The target was the ribonuclease VapC from Actinomycetes: MIIVIADTSGLVAALDSAHPEHLAVNEAITAAGLLVMSPLPPAELDHVATRELGREAAVSAVDDLRRWMSRGRVVLPEITQDHLGAAQSVRVRCRALDLDLAHAVNVALAVDYDTDAILTLDRRDCRAVRPLGRHKAFRVLPDDLPL

The starting design was a 94-residue minibinder: GAEDLEASLDRKLDIFEKAKGNKRQYYFLTGGMMIMFLFLAESEDLKELEEFIEVAKEKLKEAEEKGLDVLAKNIEKGIKLLEKQYREVKRRNS

The predicted pose of the binder on its target:
């Protein structure tokens, strides 16, 4: 079983059936034994979808994310003070990458789940950031499929 | 379960009816629904799969009656995924 941490760009592609990466992202999601989603990517998705498509589309999209969790294939972990501390340390250490908080929290979550797999289309940043735990580099899905 | 699928499809029906003619919004609204069908099609419980198929077919009929062709086509794809799993589970159990 592979655990995959979800980033906003991966979720956007998953929700948008016209996205060029949609099928590849779906393959990555179904190949994952567990998809881990902090609260930050849904919040970013809500903002982006509201701006581009309107509130009703954003509400529907976030509701889809919530309903995915009913089958035990997606989890929404608690984000703690320690996660934020680790995330901020990553942002300072990798200042040149200009990482947002959501990406940095994903780096912290990867330690909790002992995984190097991130679902993201922000390939350069994800490959450039060093994991905090035992892994030497992140696997970037869907590009690095098959697992 | 089936109640979650019903609620999800009811919300899609409402939003698609309001968004009639906005093709970009249709694509964004179908992706999450299709992933839900993929997860539901992992069920190994024939009775559960029958309930999902029943709900999806009722909502397909409603989408067709309302002329929501994009939504109807995607619900139909979801039904095919569920029916494929139903046949596979039934075969393994025989």
């Amino acid at each position: 079983m592979i655990i995959v941490i979800a980033d906003t760009s991966g979720l956007v592609a998953a929700l948008d059936s016209a996205h060029p990466e949609h099928l590849a992202v779906n393959e990555a999601i179904t190949a994952a034994g567990l998809l881990v989603m902090s609260p930050l990517p849904p919040a970013e998705l809500d903002h982006v979808a509201t701006r581009e498509l309107g509130r009703e589309a954003a509400v529907s999209a976030v509701d889809d994310l919530r309903r995915w969790m009913s089958r035990g294939r997606v989890v929404l972990p608690e984000i703690t003070q320690d996660h934020l501390g680790a995330a901020q340390s990553v942002r300072v250490r990798c200042r040149a990458l200009d990482l947002d908080l959501a990406h940095a929290v994903n780096v912290a979550l990867a330690v909790d789940y002992d995984t190097d797999a991130i679902l993201t289309l922000d390939r350069r940043d994800c490959r450039a950031v060093r994991p905090l735990g035992r892994h030497k580099a992140f696997r970037v899905l869907p590009d690095d499929l098959p697992l | 379960g089936a109640e979650d699928l019903e609620a999800s499809l009811d919300r899609k029906l409402d939003i698609f009816e309001k968004a009639k003619g906005n093709k970009r919004q249709y694509y964004f609204l179908t992706g999450g629904m299709m992933i839900m069908f993929l997860f539901l099609a992992e069920s190994e419980d024939l009775k559960e799969l029958e309930e999902f198929i029943e709900v999806a077919k009722e909502k397909l009929k409603e989408a067709e009656e309302k002329g929501l062709d994009v939504l109807a086509k995607n619900i139909e794809k979801g039904i095919k995924l569920l029916e494929k799993q139903y046949r596979e589970v039934k075969r393994r159990n025989s």

The site was largely helical. Binder helix 1 lay against target Ser60, Asp64 and Arg67. Helix 2 ran from the target's Asp16 to Ala18 loop and nearby Leu15 and Leu53 toward Trp68, Arg71 and Arg73, while helix 3 supplied a salt bridge to target Arg71. All structures and outcomes here were computed, and none was tested experimentally.

Round 1 introduced Leu29Pro, and the prediction was looser binding than the start. Binder Leu29 had rested on target Ala57, whereas proline only grazed target Asp64, and binder Gln25 lost its own contact with Ala57. Proline lacks the amide hydrogen that a helix needs, so it may have distorted helix 2. The start remained the running best.

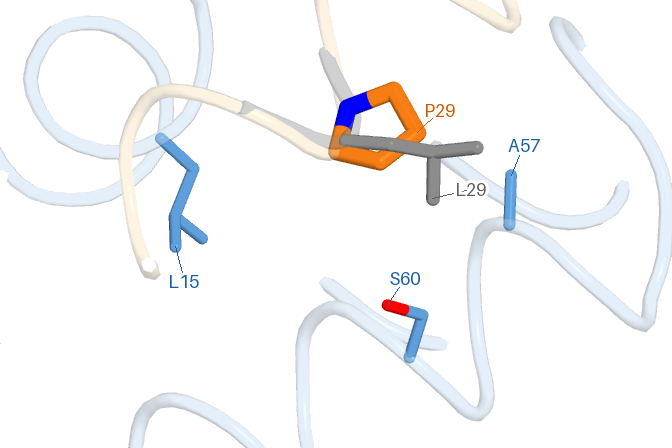
Leu29Pro is shown with the old side chain in gray, the new one in orange, and target Leu15, Ala57 and Ser60 in blue. Each close-up shows one of several predicted models, with close polar atoms joined by dashes; the discussion ignores those that don't recur across predictions.

Given Leu29Met + Phe39Val, the round 2 variant was expected to fall far short of the running best. It could not be placed reliably on the target. Binder Leu29 had met target Ala57, and Phe39 had covered target Ile29, Trp68, Arg71, Arg73 and Val74. Losing that broad aromatic contact was a plausible cause, although neither swap was tried alone.

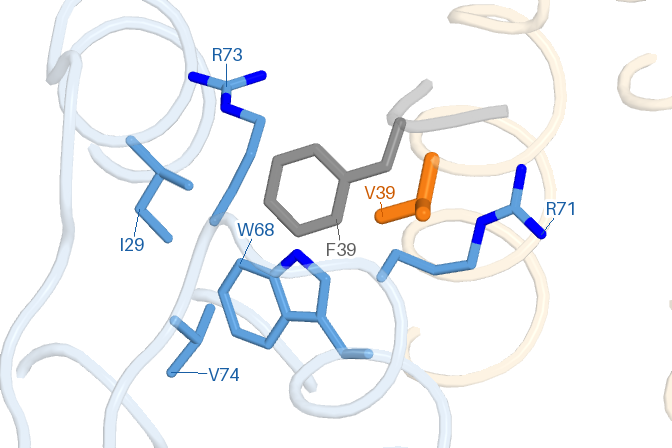
Phe39Val is shown with target Ile29, Trp68, Arg71, Arg73 and Val74.

When Arg11Leu was introduced in round 3, predicted binding improved. The binder's arginine had only skimmed target Val59, Ser60 and Asp63, but leucine settled against Asp63. Binder Ile15 gained contact with target Glu56, and binder Phe28 replaced Gln25 against target Ala57, though binder Asp4 lost a backbone hydrogen bond to target Arg67. A compact, helix-favoring side chain seemed to fit better than a long, flexible one. The swap was carried forward.

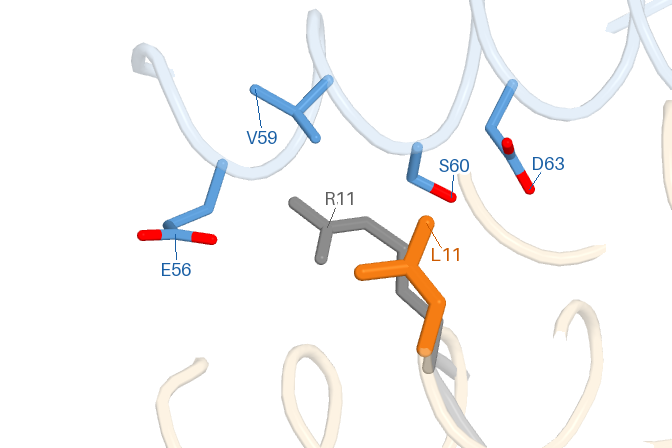
Arg11Leu is shown with target Glu56, Val59, Ser60 and Asp63.

Under Met33Lys in round 4, modelled binding was far worse, and no dependable arrangement of the complex emerged. Binder Met33 had made only glancing contact with target Asp64, so its contacts did not explain the drop. Methionine may have supported the binder's own hydrophobic packing, where a charge would be costly.

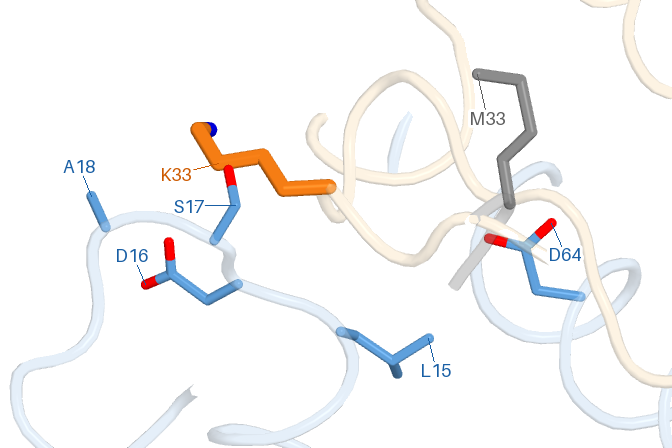
Met33Lys is overlaid on the earlier design's pose, with target Leu15, Asp16, Ser17, Ala18 and Asp64.

For Gly31Trp in round 5, the computed binding outlook was strongly negative. Binder Gly31 had formed a backbone-to-backbone hydrogen bond with target Leu15, and the variant had no trustworthy placement. Such a close approach between main chains probably left no room for an indole ring.

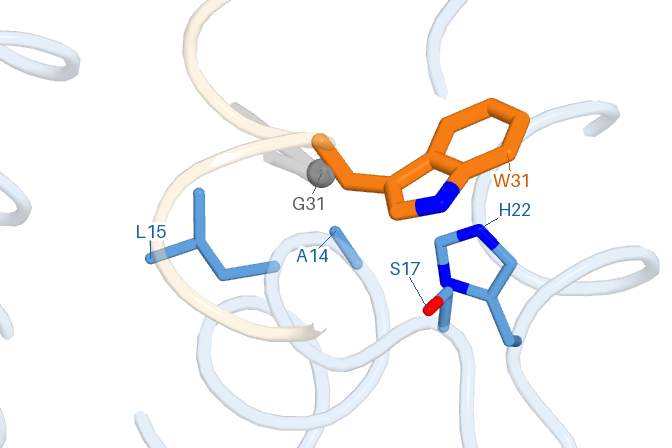
Gly31Trp is shown with target Ala14, Leu15, Ser17 and His22.

Round 6 introduced Lys12Tyr, and the prediction was much looser binding. Binder Lys12 had hydrogen-bonded to target Ser60 and formed a salt bridge with Asp64, while tyrosine offered only a hydrogen bond to Asp64. Along helix 1, Asp4 lost its salt bridge to target Arg67, and Leu11 and Ile15 lost contact with target Asp63 and Ser60, respectively. The lysine's charge appeared to help anchor the whole helix.

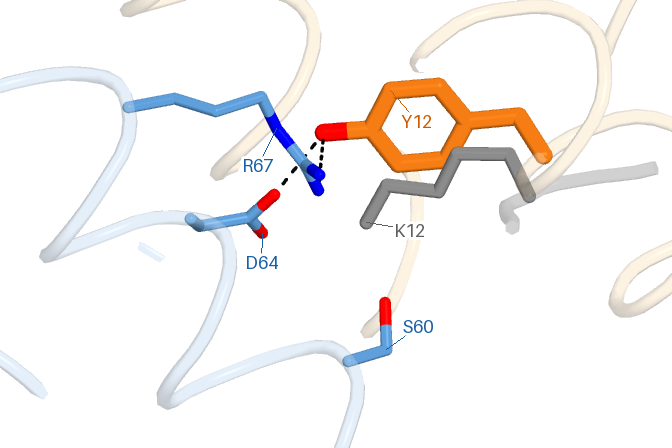
Lys12Tyr is shown with target Ser60, Asp64 and Arg67.

Given Met33Tyr, the round 7 variant was expected to fall short of the running best. Like methionine, tyrosine merely brushed target Asp64. Binder Asp4 regained its backbone hydrogen bond to target Arg67, but Phe28 lost target Ala57, and binder Thr30 traded its hydrogen bond to target Ser17 for simple contact. The rigid ring may have nudged helix 2 out of position.

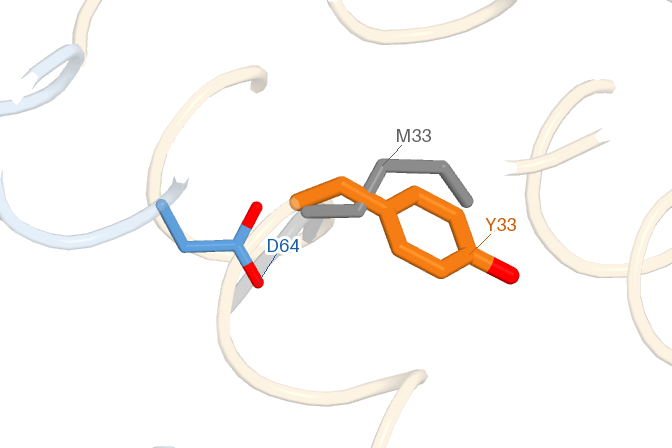
Met33Tyr is shown with target Asp64.

When Ser8Gln + Lys12His was introduced in round 8, predicted binding declined sharply. Binder Gln8 kept the serine's contact with target Arg67, and both new side chains hydrogen-bonded to target Asp64. However, the lysine's salt bridge and its bond to target Ser60 were gone. As in round 6, neutral hydrogen bonds seemed a poor substitute for a charge pair, though Gln8 could have shared the blame.

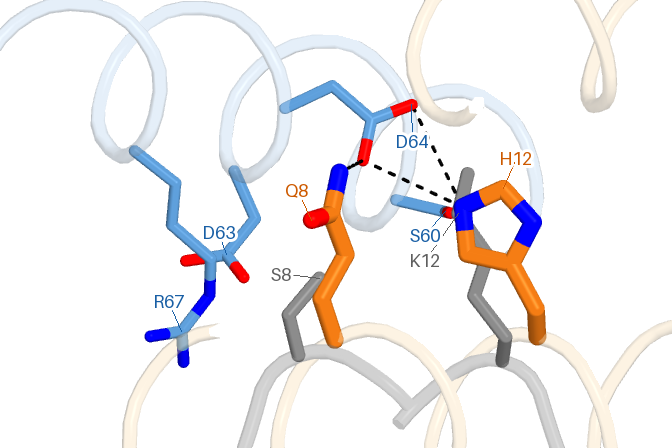
Ser8Gln + Lys12His is shown with target Ser60, Asp63, Asp64 and Arg67.

Under Tyr27Asp in round 9, modelled binding was essentially unaffected. Aspartate preserved the backbone hydrogen bonds to target Ser17 and the contact with Ala18, which suggested that this position worked mainly through its main chain. Binder Thr30 lost its hydrogen bond to Ser17, and Ile35 its contact with target Ile29, at no evident net cost. The swap was not adopted in this round.

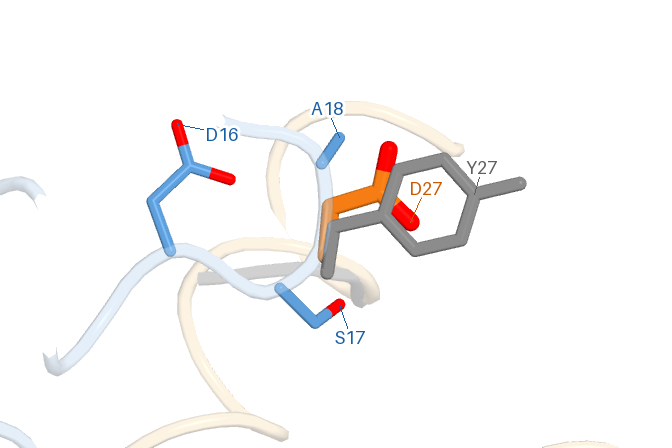
Tyr27Asp is shown with target Asp16, Ser17 and Ala18.

For Ile15Leu + Glu42Asp in round 10, the computed binding outlook was negative. The binder's new leucine still lay against target Glu56 and Ser60, and Asp42 still formed a salt bridge with target Arg73. The unchanged contacts left the decline unexplained.

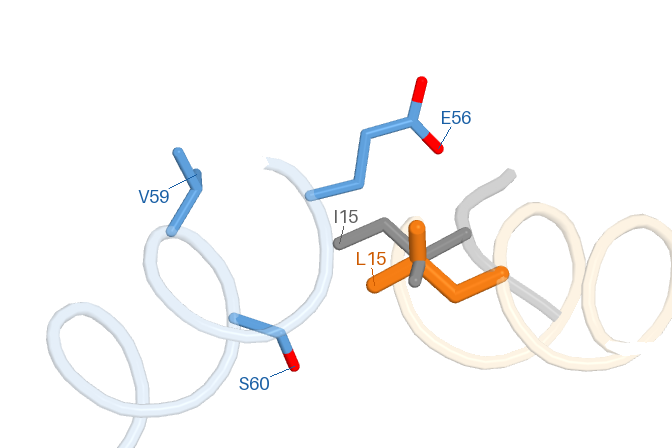
Ile15Leu is shown with target Glu56, Val59 and Ser60.

Round 11 introduced Thr30Ser + Phe52Ala, and the prediction was looser binding. Binder Thr30 had hydrogen-bonded to target Ser17, which the new serine scarcely reached, and alanine gave up the light touch of Phe52 on target Arg71. New contacts appeared with target Ser60 and Ser70, but binder Ser8 slipped off target Arg67 and Ile35 off Ala14. Either smaller side chain may have loosened the packing that positioned the helices.

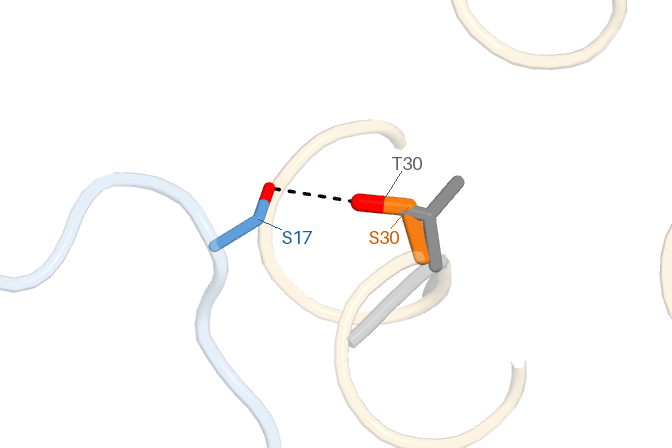
Thr30Ser is shown with target Ser17.

Given Lys12Tyr + Leu40Glu, the round 12 variant was expected to fall well short of the running best. Binder Glu40 replaced the leucine's packing against target Arg71 with a salt bridge, while Tyr12 again forfeited the bridge to target Asp64 and the bond to Ser60. Lys12Tyr alone had already caused a large predicted loss, so the glutamate provided no rescue, but its own effect remained unclear.

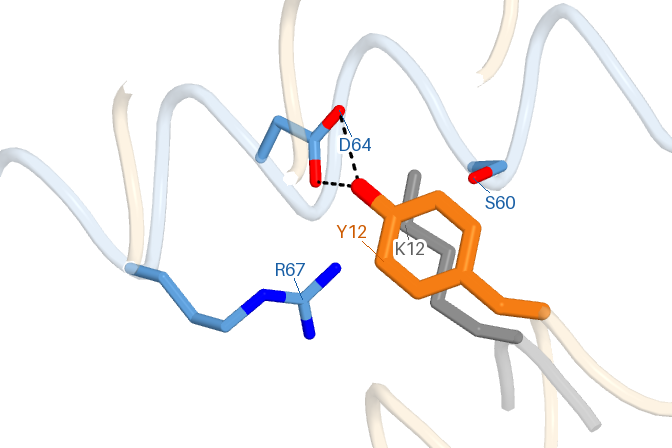
Lys12Tyr is drawn beside target Ser60, Asp64 and Arg67.

When Met33Asn + Ser43Asp was introduced in round 13, predicted binding declined steeply, and the binder's placement became uncertain. Binder Met33 and the loop residue Ser43 had been only marginally in touch with target Asp64 and Arg71, respectively. The result fitted a structural need for a flexible, nonpolar residue at position 33, although Asp43 could also have contributed.

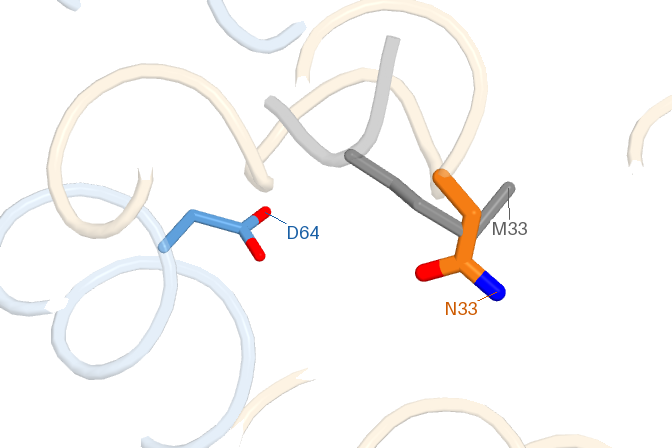
Met33Asn is overlaid on the earlier design's pose, with target Asp64.

Under Met36Tyr in round 14, modelled binding was better. Binder Met36 had leaned on target Arg67, and tyrosine kept that contact while also reaching Arg71. An aromatic ring can lie against both the aliphatic stem and the flat guanidinium group of arginine, which probably suited this arginine-rich stretch. Met36Tyr joined Arg11Leu in the running best.

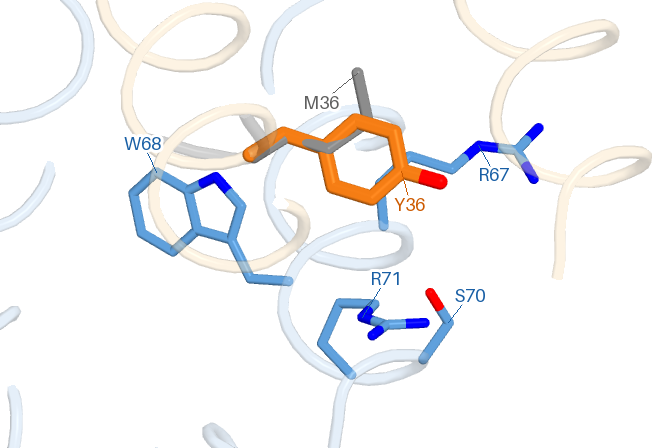
Met36Tyr is shown with target Arg67, Trp68, Ser70 and Arg71.

For Leu11Val + Leu40Tyr in round 15, the computed binding outlook was strongly negative. Binder Leu11 had by then been nestled against target Val59 and Asp63, whereas valine only grazed Arg67. Tyr40 retained contact with target Arg71, but binder Tyr36 left that arginine for target Asp64 and Trp68. The valine's shorter reach, crowding between the tyrosines, or both could have been responsible.

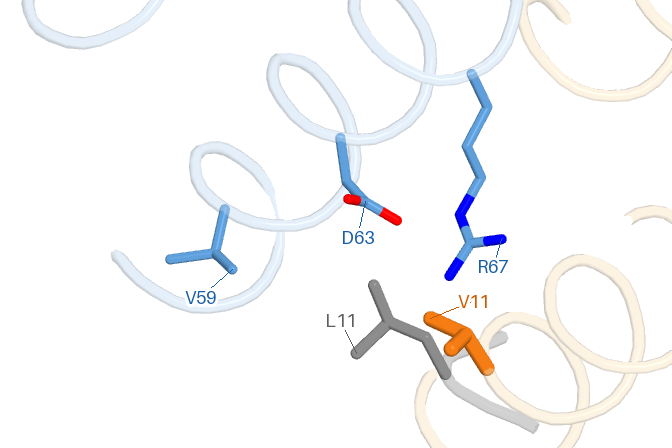
Leu11Val is shown with target Val59, Asp63 and Arg67.

Round 16 introduced Gln25Lys + Tyr27Asp, and the prediction was tighter binding. Binder Gln25 had hydrogen-bonded to the backbone of target Leu53, and lysine lay against that residue instead, presumably using its long aliphatic stem. Asp27 again preserved the contacts with target Ser17 and Ala18, while binder Thr30 went from hydrogen-bonding Ser17 to resting on it. The neutral result in round 9 hinted that Lys25 mattered, but it was never tried alone and the background had changed. Both swaps were carried forward.

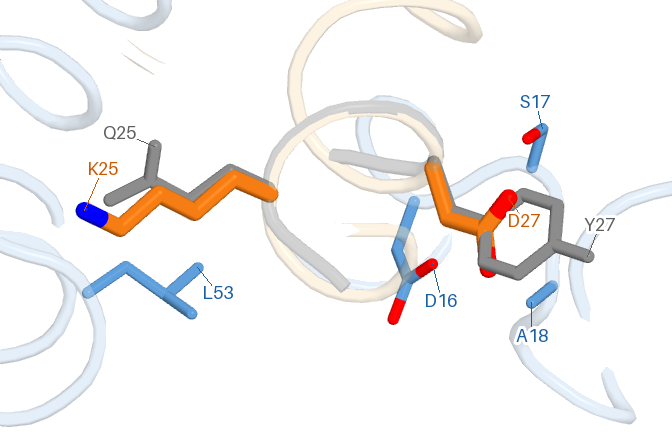
Gln25Lys + Tyr27Asp is shown with target Asp16, Ser17, Ala18 and Leu53.

Given Phe39Val + Leu40Gly, the round 17 variant was expected to fall far short of the running best. Binder Phe39 had spanned target Ile29, Trp68, Arg71 and Arg73, of which valine kept only Trp68, and Gly40 lost nearly all of the leucine's contact with Arg71. A new salt bridge from binder Lys18 to target Glu56 did not compensate. The pair likely removed too much nonpolar surface, and glycine may also have weakened helix 2.

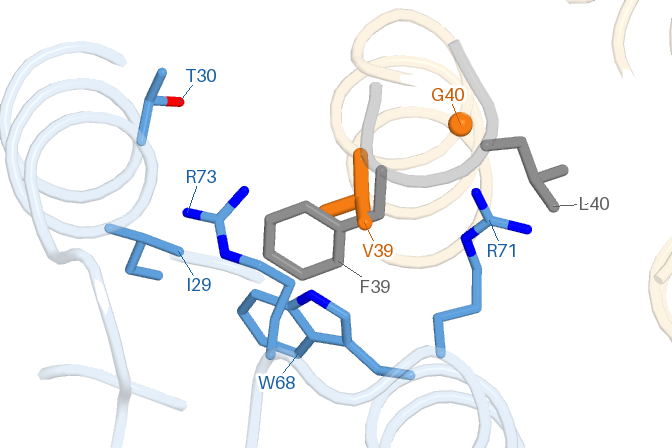
Phe39Val + Leu40Gly is shown with target Ile29, Thr30, Trp68, Arg71 and Arg73.

The best design overall carried Arg11Leu + Gln25Lys + Tyr27Asp + Met36Tyr and was predicted to bind far better than the start, with a confidently modelled interface: GAEDLEASLDLKLDIFEKAKGNKRKYDFLTGGMMIYFLFLAESEDLKELEEFIEVAKEKLKEAEEKGLDVLAKNIEKGIKLLEKQYREVKRRNS

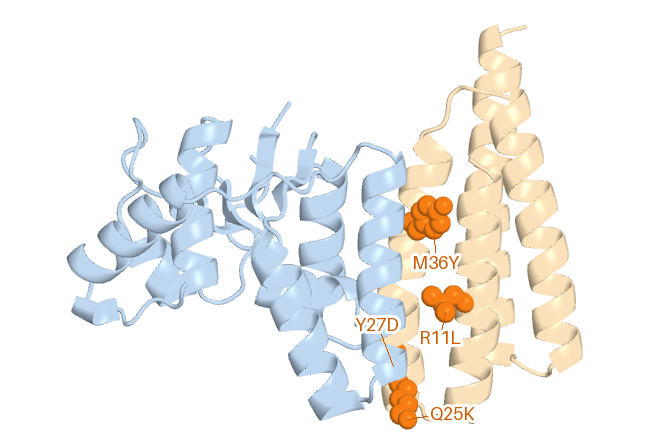
The whole final complex is shown with the target in pale blue, the binder in pale orange, and the side chains that differ from the start as orange spheres.

On binder helix 1, the predictions favored leucine at position 11 against target Val59 and Asp63, and a positively charged lysine at 12 to engage Ser60 and Asp64. On helix 2, they favored a close backbone approach to target Leu15 and Ser17, with glycine at binder position 31. Position 27 accepted tyrosine or aspartate, and the best design paired aspartate with Lys25 against target Leu53. Binder Phe28 and Ile35 provided broad hydrophobic contact but were never varied.

Toward target Arg67, Trp68 and Arg71, the predictions favored aromatic rings at binder positions 36 and 39, with leucine at 40. Salt bridges from binder Asp4, Glu42 and Glu48 to the target's arginines bordered that patch, though their separate value was not established. The models argued against proline at 29, bulk at 31, removing the charge at 12, and replacing Met33 with a polar or aromatic residue despite its slight target contact. Shrinking positions 11, 39 or 40 also looked risky, although that evidence came only from paired swaps.